# Fitting an antibody Fv to a bacterial toxin

A tyrosine on one helix of a bacterial toxin lies cradled by the second heavy-chain loop of the starting antibody. The site around it is mostly helical, with a short stretch of strand, and mixes hydrophobic side chains with acidic ones.

Toxin sequence: MSPPAYRLTKAAEDDLARLYEWGIDHFGAEAADIYYDRMITRLESIAEEPMLWQSVDHIRPGYRRSVLKAHSIYYQIAAEHVLIVRILSRENPATSLPDAD

Starting Fv: VH: QVQLVQSGAEVKKPGASVKVSCKGSGYTFKFRPFHWVRQAPGQRLEWIGEIHPLIKYTKYNQKFKGRVTLTVDISASTAYMELSSLRSEDTAVYYCARAVFDPGSLPYLIWGQGTLVTVSS VL: DVVMTQSPLSLPVTPGEPASISCRSSQSLLFSEENTYLNWYLQKPGQSPQLLIYGVSNRESGVPDRFSGSGSGTDFTLKISRVEAEDVGVYYCMQQRYSPRTFGQGTKVEIK

In silico complex, binder last:
Amino acid sequence: MSPPAYRLTKAAEDDLARLYEWGIDHFGAEAADIYYDRMITRLESIAEEPMLWQSVDHIRPGYRRSVLKAHSIYYQIAAEHVLIVRILSRENPATSLPDAD
Amino acid sequence: QVQLVQSGAEVKKPGASVKVSCKGSGYTFKFRPFHWVRQAPGQRLEWIGEIHPLIKYTKYNQKFKGRVTLTVDISASTAYMELSSLRSEDTAVYYCARAVFDPGSLPYLIWGQGTLVTVSS
Amino acid sequence: DVVMTQSPLSLPVTPGEPASISCRSSQSLLFSEENTYLNWYLQKPGQSPQLLIYGVSNRESGVPDRFSGSGSGTDFTLKISRVEAEDVGVYYCMQQRYSPRTFGQGTKVEIK
């Protein structure tokens, strides 16, 4: 039995719910389900290979970013897990990222 | 690795309700939808509905609209299906299932062991 | 609802012979150019369904290579190149492109 390889901040959970609700409103529930599933799958991939995606220290020290379609997934690698900090629209400025310290 | 363990068989009278539980595990319980499917004797599998724990979104097959309620208890890592106003035609094995997505693959379901619900007068 | 129609509904086979099961959907299951949401399940007697094929043609881990899936759009086929005794059970196709998700009637494969 292994602990989960990743965790989401409360803000990231809210981001995920928001993108799903937006998808329902604009594309319908089936398209929203598919995109949601792809997002969860990407989070699992990040946890498995956290060094695969780019470091974005130039934006905010201590962060990495994985891009999926219209969204950027910002995360940090902690000692025992990957922390998913935000899931933001790709046009959203990274100013809403908390300090990594 | 997610495993799904369902509650035991039930015998009910017509008009009653039944609530079947499906226990999963792990911190990631809330991130994936749960599905419910049933199979009456000699009949095809029927999808009942799905629930997304994190975003609290539920979708039902209209065949069961008004009689089925899907819920989750995230702290207990347990999904529930309640079916009301039972009739003999509701006698079936009820399965919970969870979507699993491998990177680069289409989704598929992992199934619980099933729960026999018998409705007899 | 998307109607899934299997043929045949009963398929007695002699061990070692091939078997072929057809599944037709009332609507295209193509989601994107590379993704079609059609799965095949086997339900052995007294067991829960088990996944054989996902995405039309991809075998689940541990499924013997005598099982193969093919098709596109609305027409799909599951083939067993050489039926073995352990292959008896009911085979279902399932679509998950549309809500509600729907299954075919099932094809009962049995040894004669």
């Amino acid at each position: 039995m292994s602990p989960p390889a990743y965790r989401l901040t409360k803000a990231a959970e809210d981001d995920l719910a928001r993108l799903y609700e937006w998808g329902i409103d604009h594309f319908g529930a089936e398209a929203a389900d598919i995109y949601y599933d792809r997002m969860i799958t990407r989070l699992e991939s990040i946890a498995e290979e956290p060094m695969l995606w780019q470091s974005v220290d130039h934006i905010r020290p201590g962060y990495r970013r994985s891009v999926l379609k219209a969204h950027s997934i910002y995360y940090q690698i902690a000692a025992e897990h990957v922390l998913i900090v935000r899931i933001l629209s790709r046009e959203n400025p990274a100013t809403s990222l908390p300090d990594a310290d | 690795q997610v495993q799904l363990v369902q509650s035991g068989a039930e015998v009910k009278k017509p008009g009653a309700s039944v609530k079947v539980s499906c226990k999963g595990s792990g911190y990631t319980f809330k991130f994936r939808p749960f599905h419910w499917v049933r199979q009456a004797p000699g009949q095809r599998l029927e999808w009942i509905g799905e629930i997304h724990p994190l975003i609290k979104y539920t979708k039902y097959n209209q065949k069961f609209k008004g009689r089925v309620t899907l819920t989750v208890d995230i702290s207990a890592s347990t999904a529930y299906m309640e079916l009301s106003s039972l009739r003999s035609e509701d006698t079936a094995v009820y399965y919970c299932a969870r979507a699993v997505f491998d990177p680069g693959s289409l989704p598929y379901l992992i199934w619980g062991q099933g729960t026999l619900v018998t409705v007899s007068s | 609802d998307v109607v899934m129609t299997q043929s045949p509904l009963s398929l007695p086979v002699t061990p070692g012979e091939p078997a072929s099961i057809s599944c037709r959907s009332s609507q295209s299951l193509l989601f994107s150019e590379e993704n079609t949401y059609l799965n095949w399940y086997l339900q052995k007697p007294g067991q829960s369904p088990q996944l054989l094929i996902y995405g039309v043609s991809n075998r689940e881990s541990g499924v013997p290579d005598r099982f193969s899936g093919s098709g596109s759009g609305t027409d799909f086929t599951l083939k067993i190149s050489r039926v073995e005794a352990e292959d008896v059970g009911v085979y279902y196709c399932m679509q998950q492109r549309y809500s509600p998700r729907t299954f075919g009637q099932g094809t009962k494969v049995e040894i004669k």

All structures and binding changes described here are computational predictions, not experimental observations. Antibody residues are marked HC (heavy chain) or LC (light chain) and numbered sequentially along each chain; unmarked residues belong to the toxin. Each variant is built on and compared with the reference, the best design so far.

## HC Arg32Ile, HC Ile55Phe and LC Tyr98Leu

HC Arg32 lies against toxin Ile40 and forms a salt bridge with Glu44. HC Ile55 touches Ala17 and Tyr20, while the backbone of LC Tyr98 hydrogen-bonds to Glu30.

Predicted binding is much weaker. No reliable pose emerges, so the removal of a charged partner for Glu44 is only a possible cause.

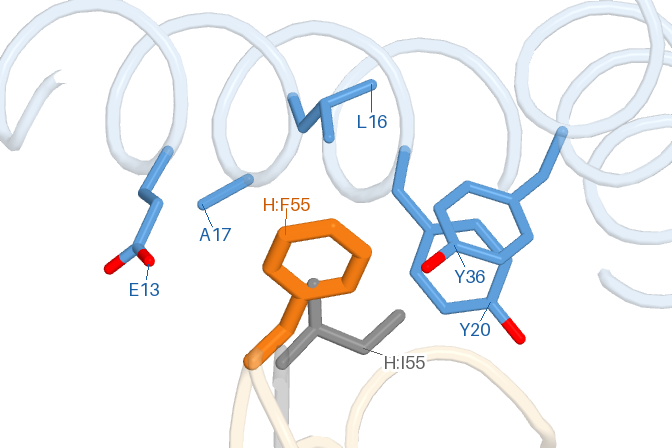
HC Ile55Phe is shown near Ala17, Tyr20 and Tyr36, with the old side chain gray, the new one orange and toxin residues blue. Each close-up shows one of several predicted models, with close polar atoms joined by dashes; only those that persist from model to model count as bonds in the text.

## HC Leu54Trp and HC Ile55His

In CDR-H2, HC Leu54 rests on Glu13 and Leu16, and HC Ile55 on Ala17 and Tyr20.

The variant scores below the reference and cannot be placed with confidence. A bulky indole beside a polar imidazole may suit this helix face poorly.

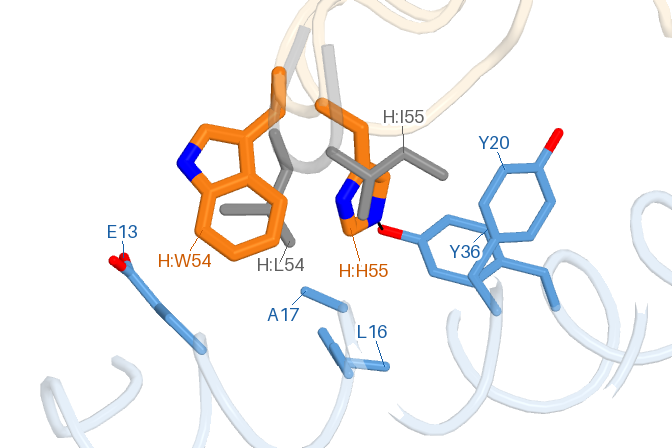
HC Leu54Trp and HC Ile55His appear beside Glu13, Leu16, Ala17 and Tyr20.

## HC Phe31His, LC Tyr37Leu and LC Tyr98His

HC Phe31 sits among Tyr6, Leu8 and Ile40, with its backbone hydrogen-bonded to Tyr36. LC Tyr37 touches Ile34, and LC Tyr98 makes its backbone bond to Glu30.

The result is a large predicted gain, and all three mutations carry forward. HC His31 keeps the Tyr36 bond and the Tyr6 packing while adding a hydrogen bond to Tyr6. LC Leu37 still meets Ile34, and LC His98 only grazes Glu30. Elsewhere, HC Tyr27 reaches Ala5 and HC Lys59 reaches Ala29. A ring that both packs and hydrogen-bonds plausibly suits Tyr6, though its contribution is not isolated.

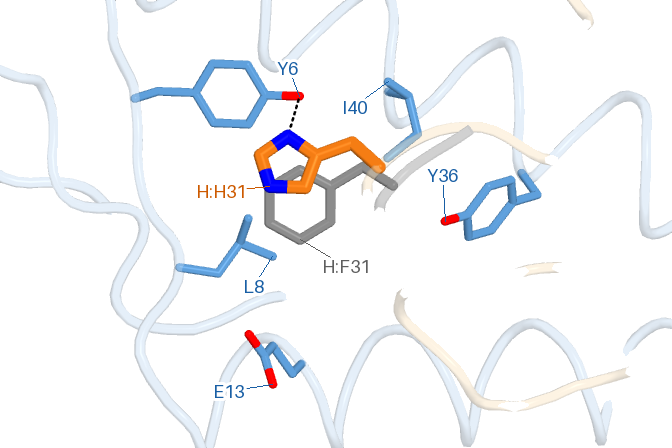
HC Phe31His is drawn with Tyr6, Leu8, Tyr36 and Ile40.

## HC His31Leu, HC Arg32Tyr and HC Leu54Asn

In the new reference, HC His31 bonds to Tyr6 and HC Leu54 touches Glu13. HC Arg32 bridges Asp37 and Glu44, lies on Ile40 and hydrogen-bonds to Thr41.

A large predicted loss follows, with no dependable structure. Leucine cannot hydrogen-bond through its side chain and tyrosine lacks arginine's charge, so the polar network of CDR-H1 probably suffers.

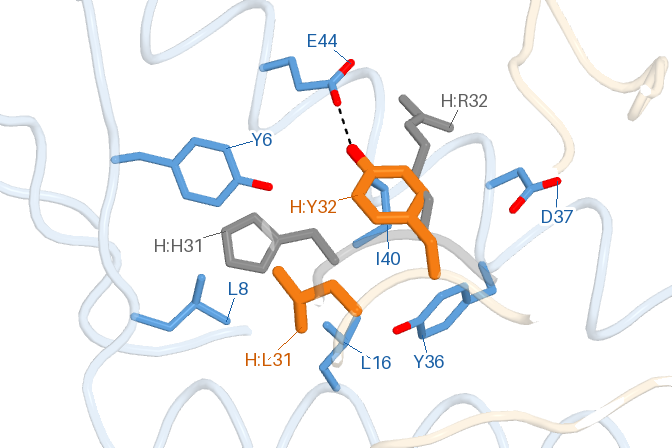
HC His31Leu and HC Arg32Tyr are shown with Tyr6, Asp37, Ile40 and Glu44.

## HC Tyr57Lys and HC Gly104Asn

HC Tyr57 leans on Tyr20 and Ile24, whereas HC Gly104 makes no lasting contact with the toxin.

Predicted binding is stronger, and this variant becomes the reference. HC Lys57 lies along Tyr20 and Glu21 and forms a salt bridge with the latter, while HC Lys59 gains one to Asp33. HC Asn104 finds no partner, so positive charge near an acidic surface is the likelier explanation.

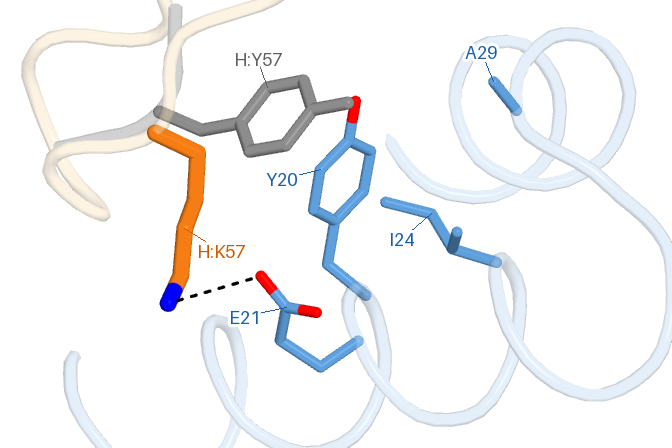
HC Tyr57Lys appears near Tyr20, Glu21 and Ile24.

## HC His52Val, HC Ile55Val, LC Phe31Ile and LC Arg101Val

HC His52 touches Tyr20 and Tyr36 and hydrogen-bonds to Asp33. HC Ile55 contacts those tyrosines along with Leu16 and Ala17. LC Phe31 covers Ala31 and Ile34, and LC Arg101 pairs with Glu30 and Asp33.

This combination scores far below the reference. HC Val52 keeps only Tyr36, HC Val55 loses Leu16, LC Ile31 loses Ala31, and LC Val101 disengages. Thinner packing and lost bonds to the acids may both contribute.

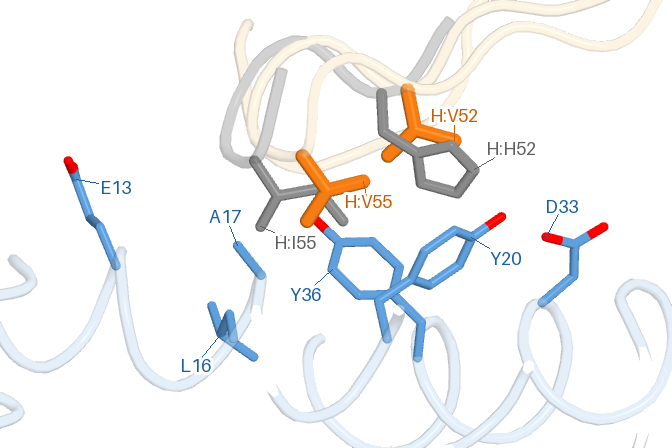
HC His52Val and HC Ile55Val are drawn with Leu16, Tyr20, Asp33 and Tyr36.

## HC Tyr27Phe, HC His52Asn, LC Gln96Tyr and LC Ser99Gly

HC Tyr27 rests on Pro4 and Ala5, and HC His52 meets Tyr20, Asp33 and Tyr36. LC Gln96 and LC Ser99 only brush Glu30.

Here predicted binding is weaker. LC Gly99 gains a backbone hydrogen bond to Glu30, but HC Phe27 and LC Tyr96 hold no contact, and HC Asn52 retains only Tyr36. LC Arg101 also loses its salt bridges, again suggesting a cost to loosening the hold on Glu30 and Asp33.

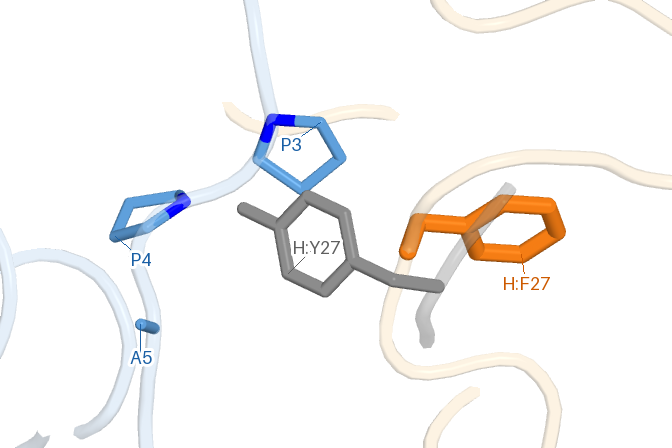
HC Tyr27Phe is shown beside Pro3, Pro4 and Ala5.

## HC Arg32His and HC Ile55Phe

HC Arg32 engages Asp37, Ile40, Thr41 and Glu44, while HC Ile55 fits among Leu16, Ala17, Tyr20 and Tyr36.

The predicted loss is large, and the pose is uncertain. Histidine, shorter and mostly neutral, probably cannot span the acids as arginine does, although the phenylalanine may add to the cost.

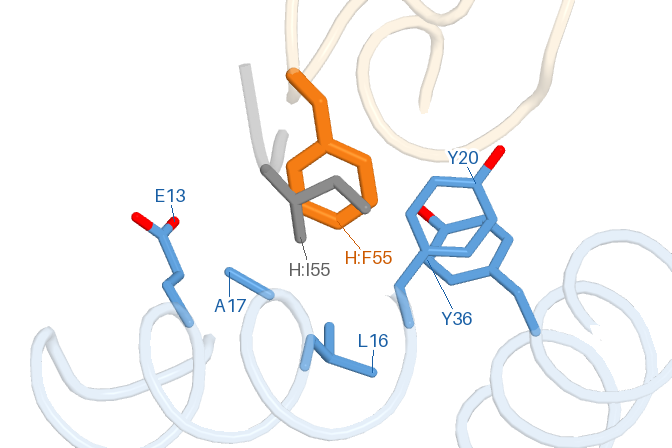
HC Ile55Phe appears with Leu16, Ala17, Tyr20 and Tyr36.

## HC Leu54Phe and HC Ile55Phe

HC Leu54 touches Leu8 and Glu13 in this reference, next to the hydrophobic patch under HC Ile55.

With both replaced, predicted binding is much weaker. HC Phe54 spreads over Glu13, Leu16, Ala17 and Tyr36, and HC Phe55 meets Tyr20 and Tyr36. However, HC His52 leaves Tyr20, and HC His31 trades its Tyr6 bond and its backbone bond to Tyr36 for a different bond to Tyr36. In this setting, the larger rings appear to disturb their neighbors.

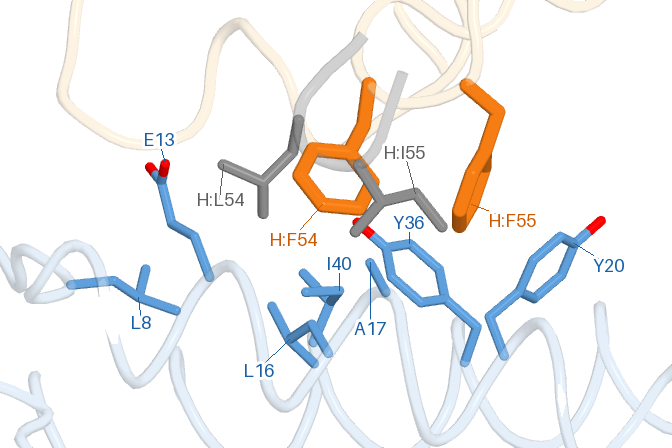
HC Leu54Phe and HC Ile55Phe are drawn with Glu13, Leu16, Tyr20 and Tyr36.

## HC Pro103Asn, HC Leu106Trp, LC Phe31Gln and LC Arg101Ser

HC Pro103 grazes Thr41, and HC Leu106 has no stable toxin partner. LC Phe31 covers Ala31 and Ile34, while LC Arg101 bridges Glu30 and Asp33.

The variant scores far below the reference. LC Gln31 merely skims its patch, and the other new residues make no persistent contact. Lost light-chain packing and salt bridges are plausible causes, as is a reshaped CDR-H3.

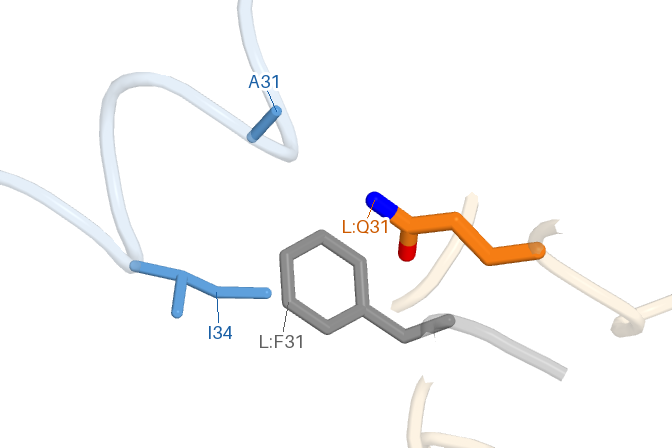
LC Phe31Gln is shown next to Ala31 and Ile34.

## HC Pro33Ala, HC His52Arg, HC Leu54Phe and HC Ile55Phe

HC Pro33 lightly touches Tyr36 and Asp37, and HC His52 bonds to Asp33 beside Tyr20 and Tyr36. HC Leu54 contacts Leu8 and Glu13, and HC Ile55 covers Leu16, Ala17 and the same tyrosines.

This variant scores above the reference and replaces it. The pose shifts, with HC Arg52 forming salt bridges to Asp33 and Asp37 and HC Ala33 making no regular contact. HC Phe54 covers Glu13, Leu16 and Ala17, and HC Phe55 meets Tyr20 and Tyr36. HC Tyr27 moves onto Tyr6, Arg7 and Leu8, hydrogen-bonding to the Leu8 backbone.

The same phenylalanines alone give a large predicted loss, so the difference lies in HC Pro33Ala, HC His52Arg or both. The new salt bridges may anchor a pose that accommodates the rings, perhaps helped by removal of the rigid proline.

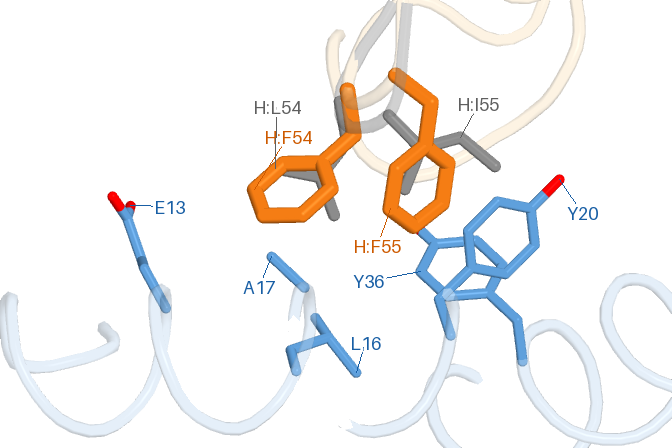
HC Leu54Phe and HC Ile55Phe appear with Glu13, Leu16, Tyr20 and Tyr36, the old binder laid onto the new pose.

## HC Lys30Glu, HC Ser105Arg, LC Phe31Ile and LC Glu33Asp

HC Lys30 forms a salt bridge with Glu13, and HC Ser105 brushes Arg38 and Thr41. LC Phe31 rests on Ile34, while LC Glu33 has no consistent contact.

Predicted binding becomes much weaker. LC Ile31 still meets Ile34, but the other new residues find no partner. The pose moves, breaking the bonds from HC Tyr27 to Leu8 and from HC Arg32 to Asp37. Charge reversal beside Glu13 is a likely contributor.

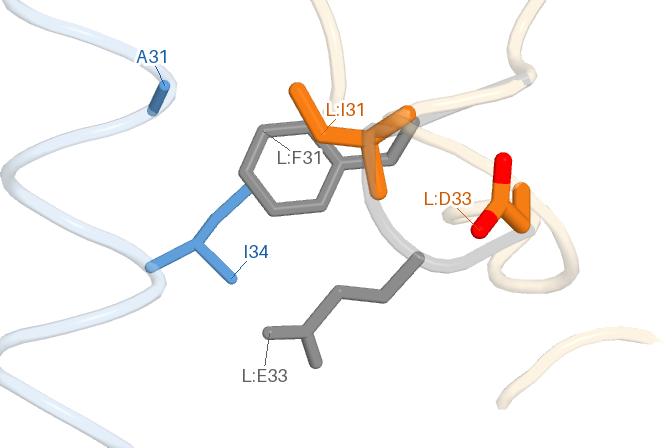
LC Phe31Ile and LC Glu33Asp are drawn with Ala31 and Ile34, the old binder superimposed on the new pose.

## HC Tyr27Gln, HC Arg52His, HC Asp102Gln and LC Phe31Arg

HC Tyr27 lines the strand from Tyr6 to Leu8, and HC Arg52 pairs with Asp33 and Asp37. HC Asp102 grazes Thr41, and LC Phe31 touches Ile34.

Together the mutations bring a large predicted loss. HC Gln27 keeps only Arg7, HC His52 touches only Tyr36, and HC His31 loses its Tyr6 bond. Contacts at the other two mutated sites persist, which points to the strand and the aspartates as the probable source.

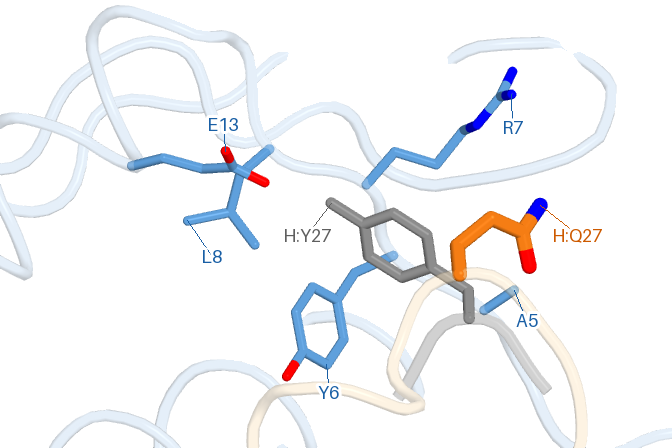
HC Tyr27Gln is shown alongside Tyr6, Arg7 and Leu8.

## HC Arg32His, LC Asn35Ile and LC Leu38Phe

HC Arg32 bridges Asp37 and Glu44, lies on Ile40, and hydrogen-bonds to Thr41 and the Asp37 backbone. Neither light-chain residue holds on to the toxin.

The variant scores below the reference. HC His32 keeps only a hydrogen bond to Glu44, the light-chain replacements stay unengaged, and LC Arg97 loses its salt bridge to Glu30. New contacts elsewhere, including HC Ser105 with Arg38, apparently fail to compensate.

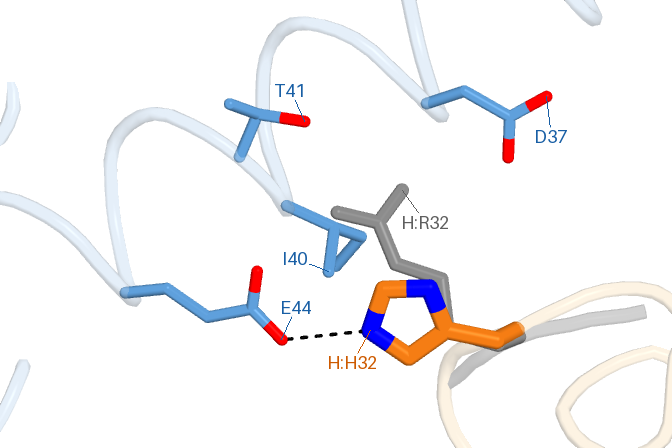
HC Arg32His appears with Asp37, Ile40, Thr41 and Glu44.

## HC His31Asp, HC Arg52Tyr, HC Phe101Leu and HC Pro103Gly

HC His31 contacts Tyr6, Tyr36 and Ile40, and HC Arg52 bridges Asp33 and Asp37. HC Phe101 lies against Asp37, while HC Pro103 skims Thr41.

Predicted binding is far weaker, with no trustworthy pose to explain it. Adding a negative charge and removing a positive one would be expected to suit this acidic site poorly.

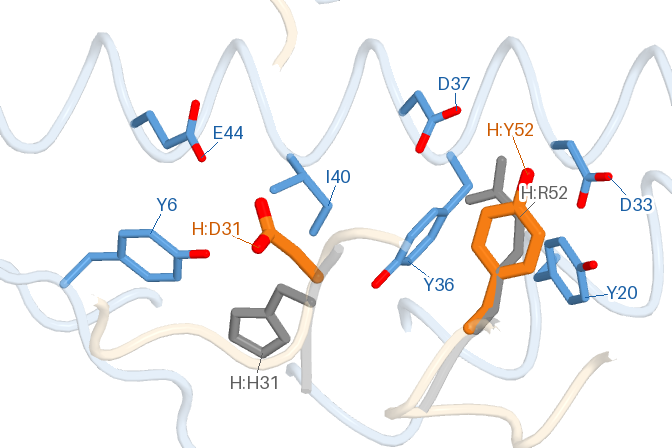
HC His31Asp and HC Arg52Tyr are drawn with Tyr6, Asp33, Tyr36 and Asp37, the variant laid onto the earlier design's pose.

## HC Arg32His and HC Lys56Asn

HC Arg32 holds its network with Asp37, Ile40, Thr41 and Glu44, whereas HC Lys56 has no lasting toxin contact.

The outcome is a predicted loss. HC Asn56 remains unengaged, HC His32 again bonds only to Glu44, and LC Arg97 again releases Glu30. Seeing this pattern with different accompanying mutations strengthens the inference that HC Arg32 matters.

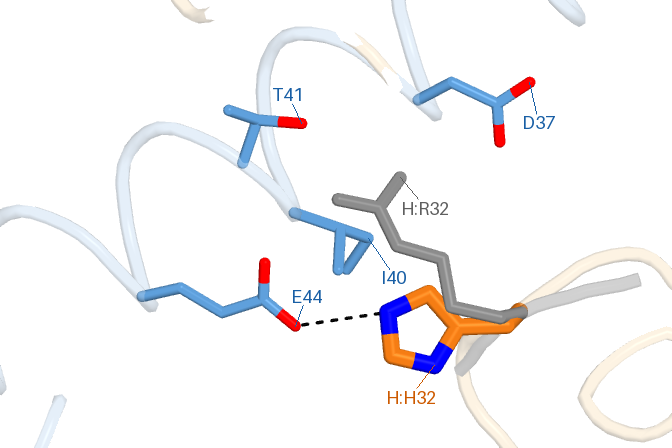
HC Arg32His is shown near Asp37, Ile40, Thr41 and Glu44.

## The resulting design

The best design carries HC Phe31His, LC Tyr37Leu and LC Tyr98His, then HC Tyr57Lys and HC Gly104Asn, and finally HC Pro33Ala, HC His52Arg, HC Leu54Phe and HC Ile55Phe. Its predicted binding is much stronger than that of the starting Fv, and its interface is modelled with confidence.

Final Fv: VH: QVQLVQSGAEVKKPGASVKVSCKGSGYTFKHRAFHWVRQAPGQRLEWIGEIRPFFKKTKYNQKFKGRVTLTVDISASTAYMELSSLRSEDTAVYYCARAVFDPNSLPYLIWGQGTLVTVSS VL: DVVMTQSPLSLPVTPGEPASISCRSSQSLLFSEENTLLNWYLQKPGQSPQLLIYGVSNRESGVPDRFSGSGSGTDFTLKISRVEAEDVGVYYCMQQRHSPRTFGQGTKVEIK

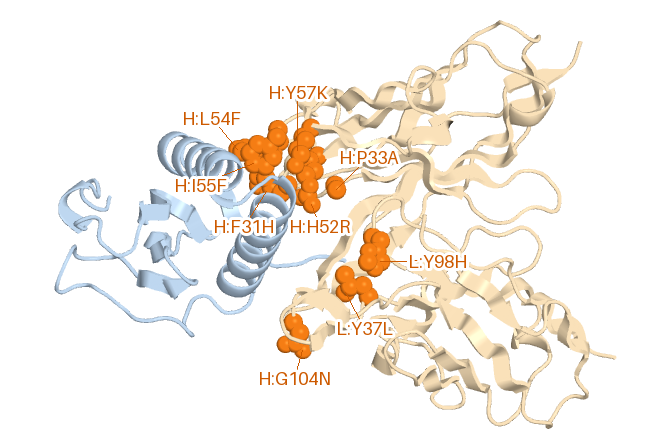
The whole complex shows the toxin in pale blue and the Fv in pale orange, with side chains that differ from the start as orange spheres.

## What this toxin wants from a binder

The predictions favor long, positively charged side chains facing the toxin's acids. HC Arg32 spans Asp37 and Glu44, and HC Arg52 spans Asp33 and Asp37. Around them, HC Lys30 pairs with Glu13, LC Arg97 with Glu30, and both HC Lys57 and HC Lys59 with Asp33 in the final pose.

Along the strand, they favor rings that also hydrogen-bond, as HC Tyr27 and HC His31 do. Hydrophobic packing comes from LC Phe31 on Ile34 and from HC Phe54 and HC Phe55 around Leu16, Tyr20 and Tyr36, although that pair is favored only in the variant that also brings HC Ala33 and HC Arg52.

Because mutations come in groups, individual assignments remain inferences. With that caution, the predictions argue against replacing HC Arg32 or LC Phe31, placing acids at HC positions 30 and 31, removing partners of Glu30 and Asp33, and enlarging HC positions 54 and 55 without supporting changes nearby.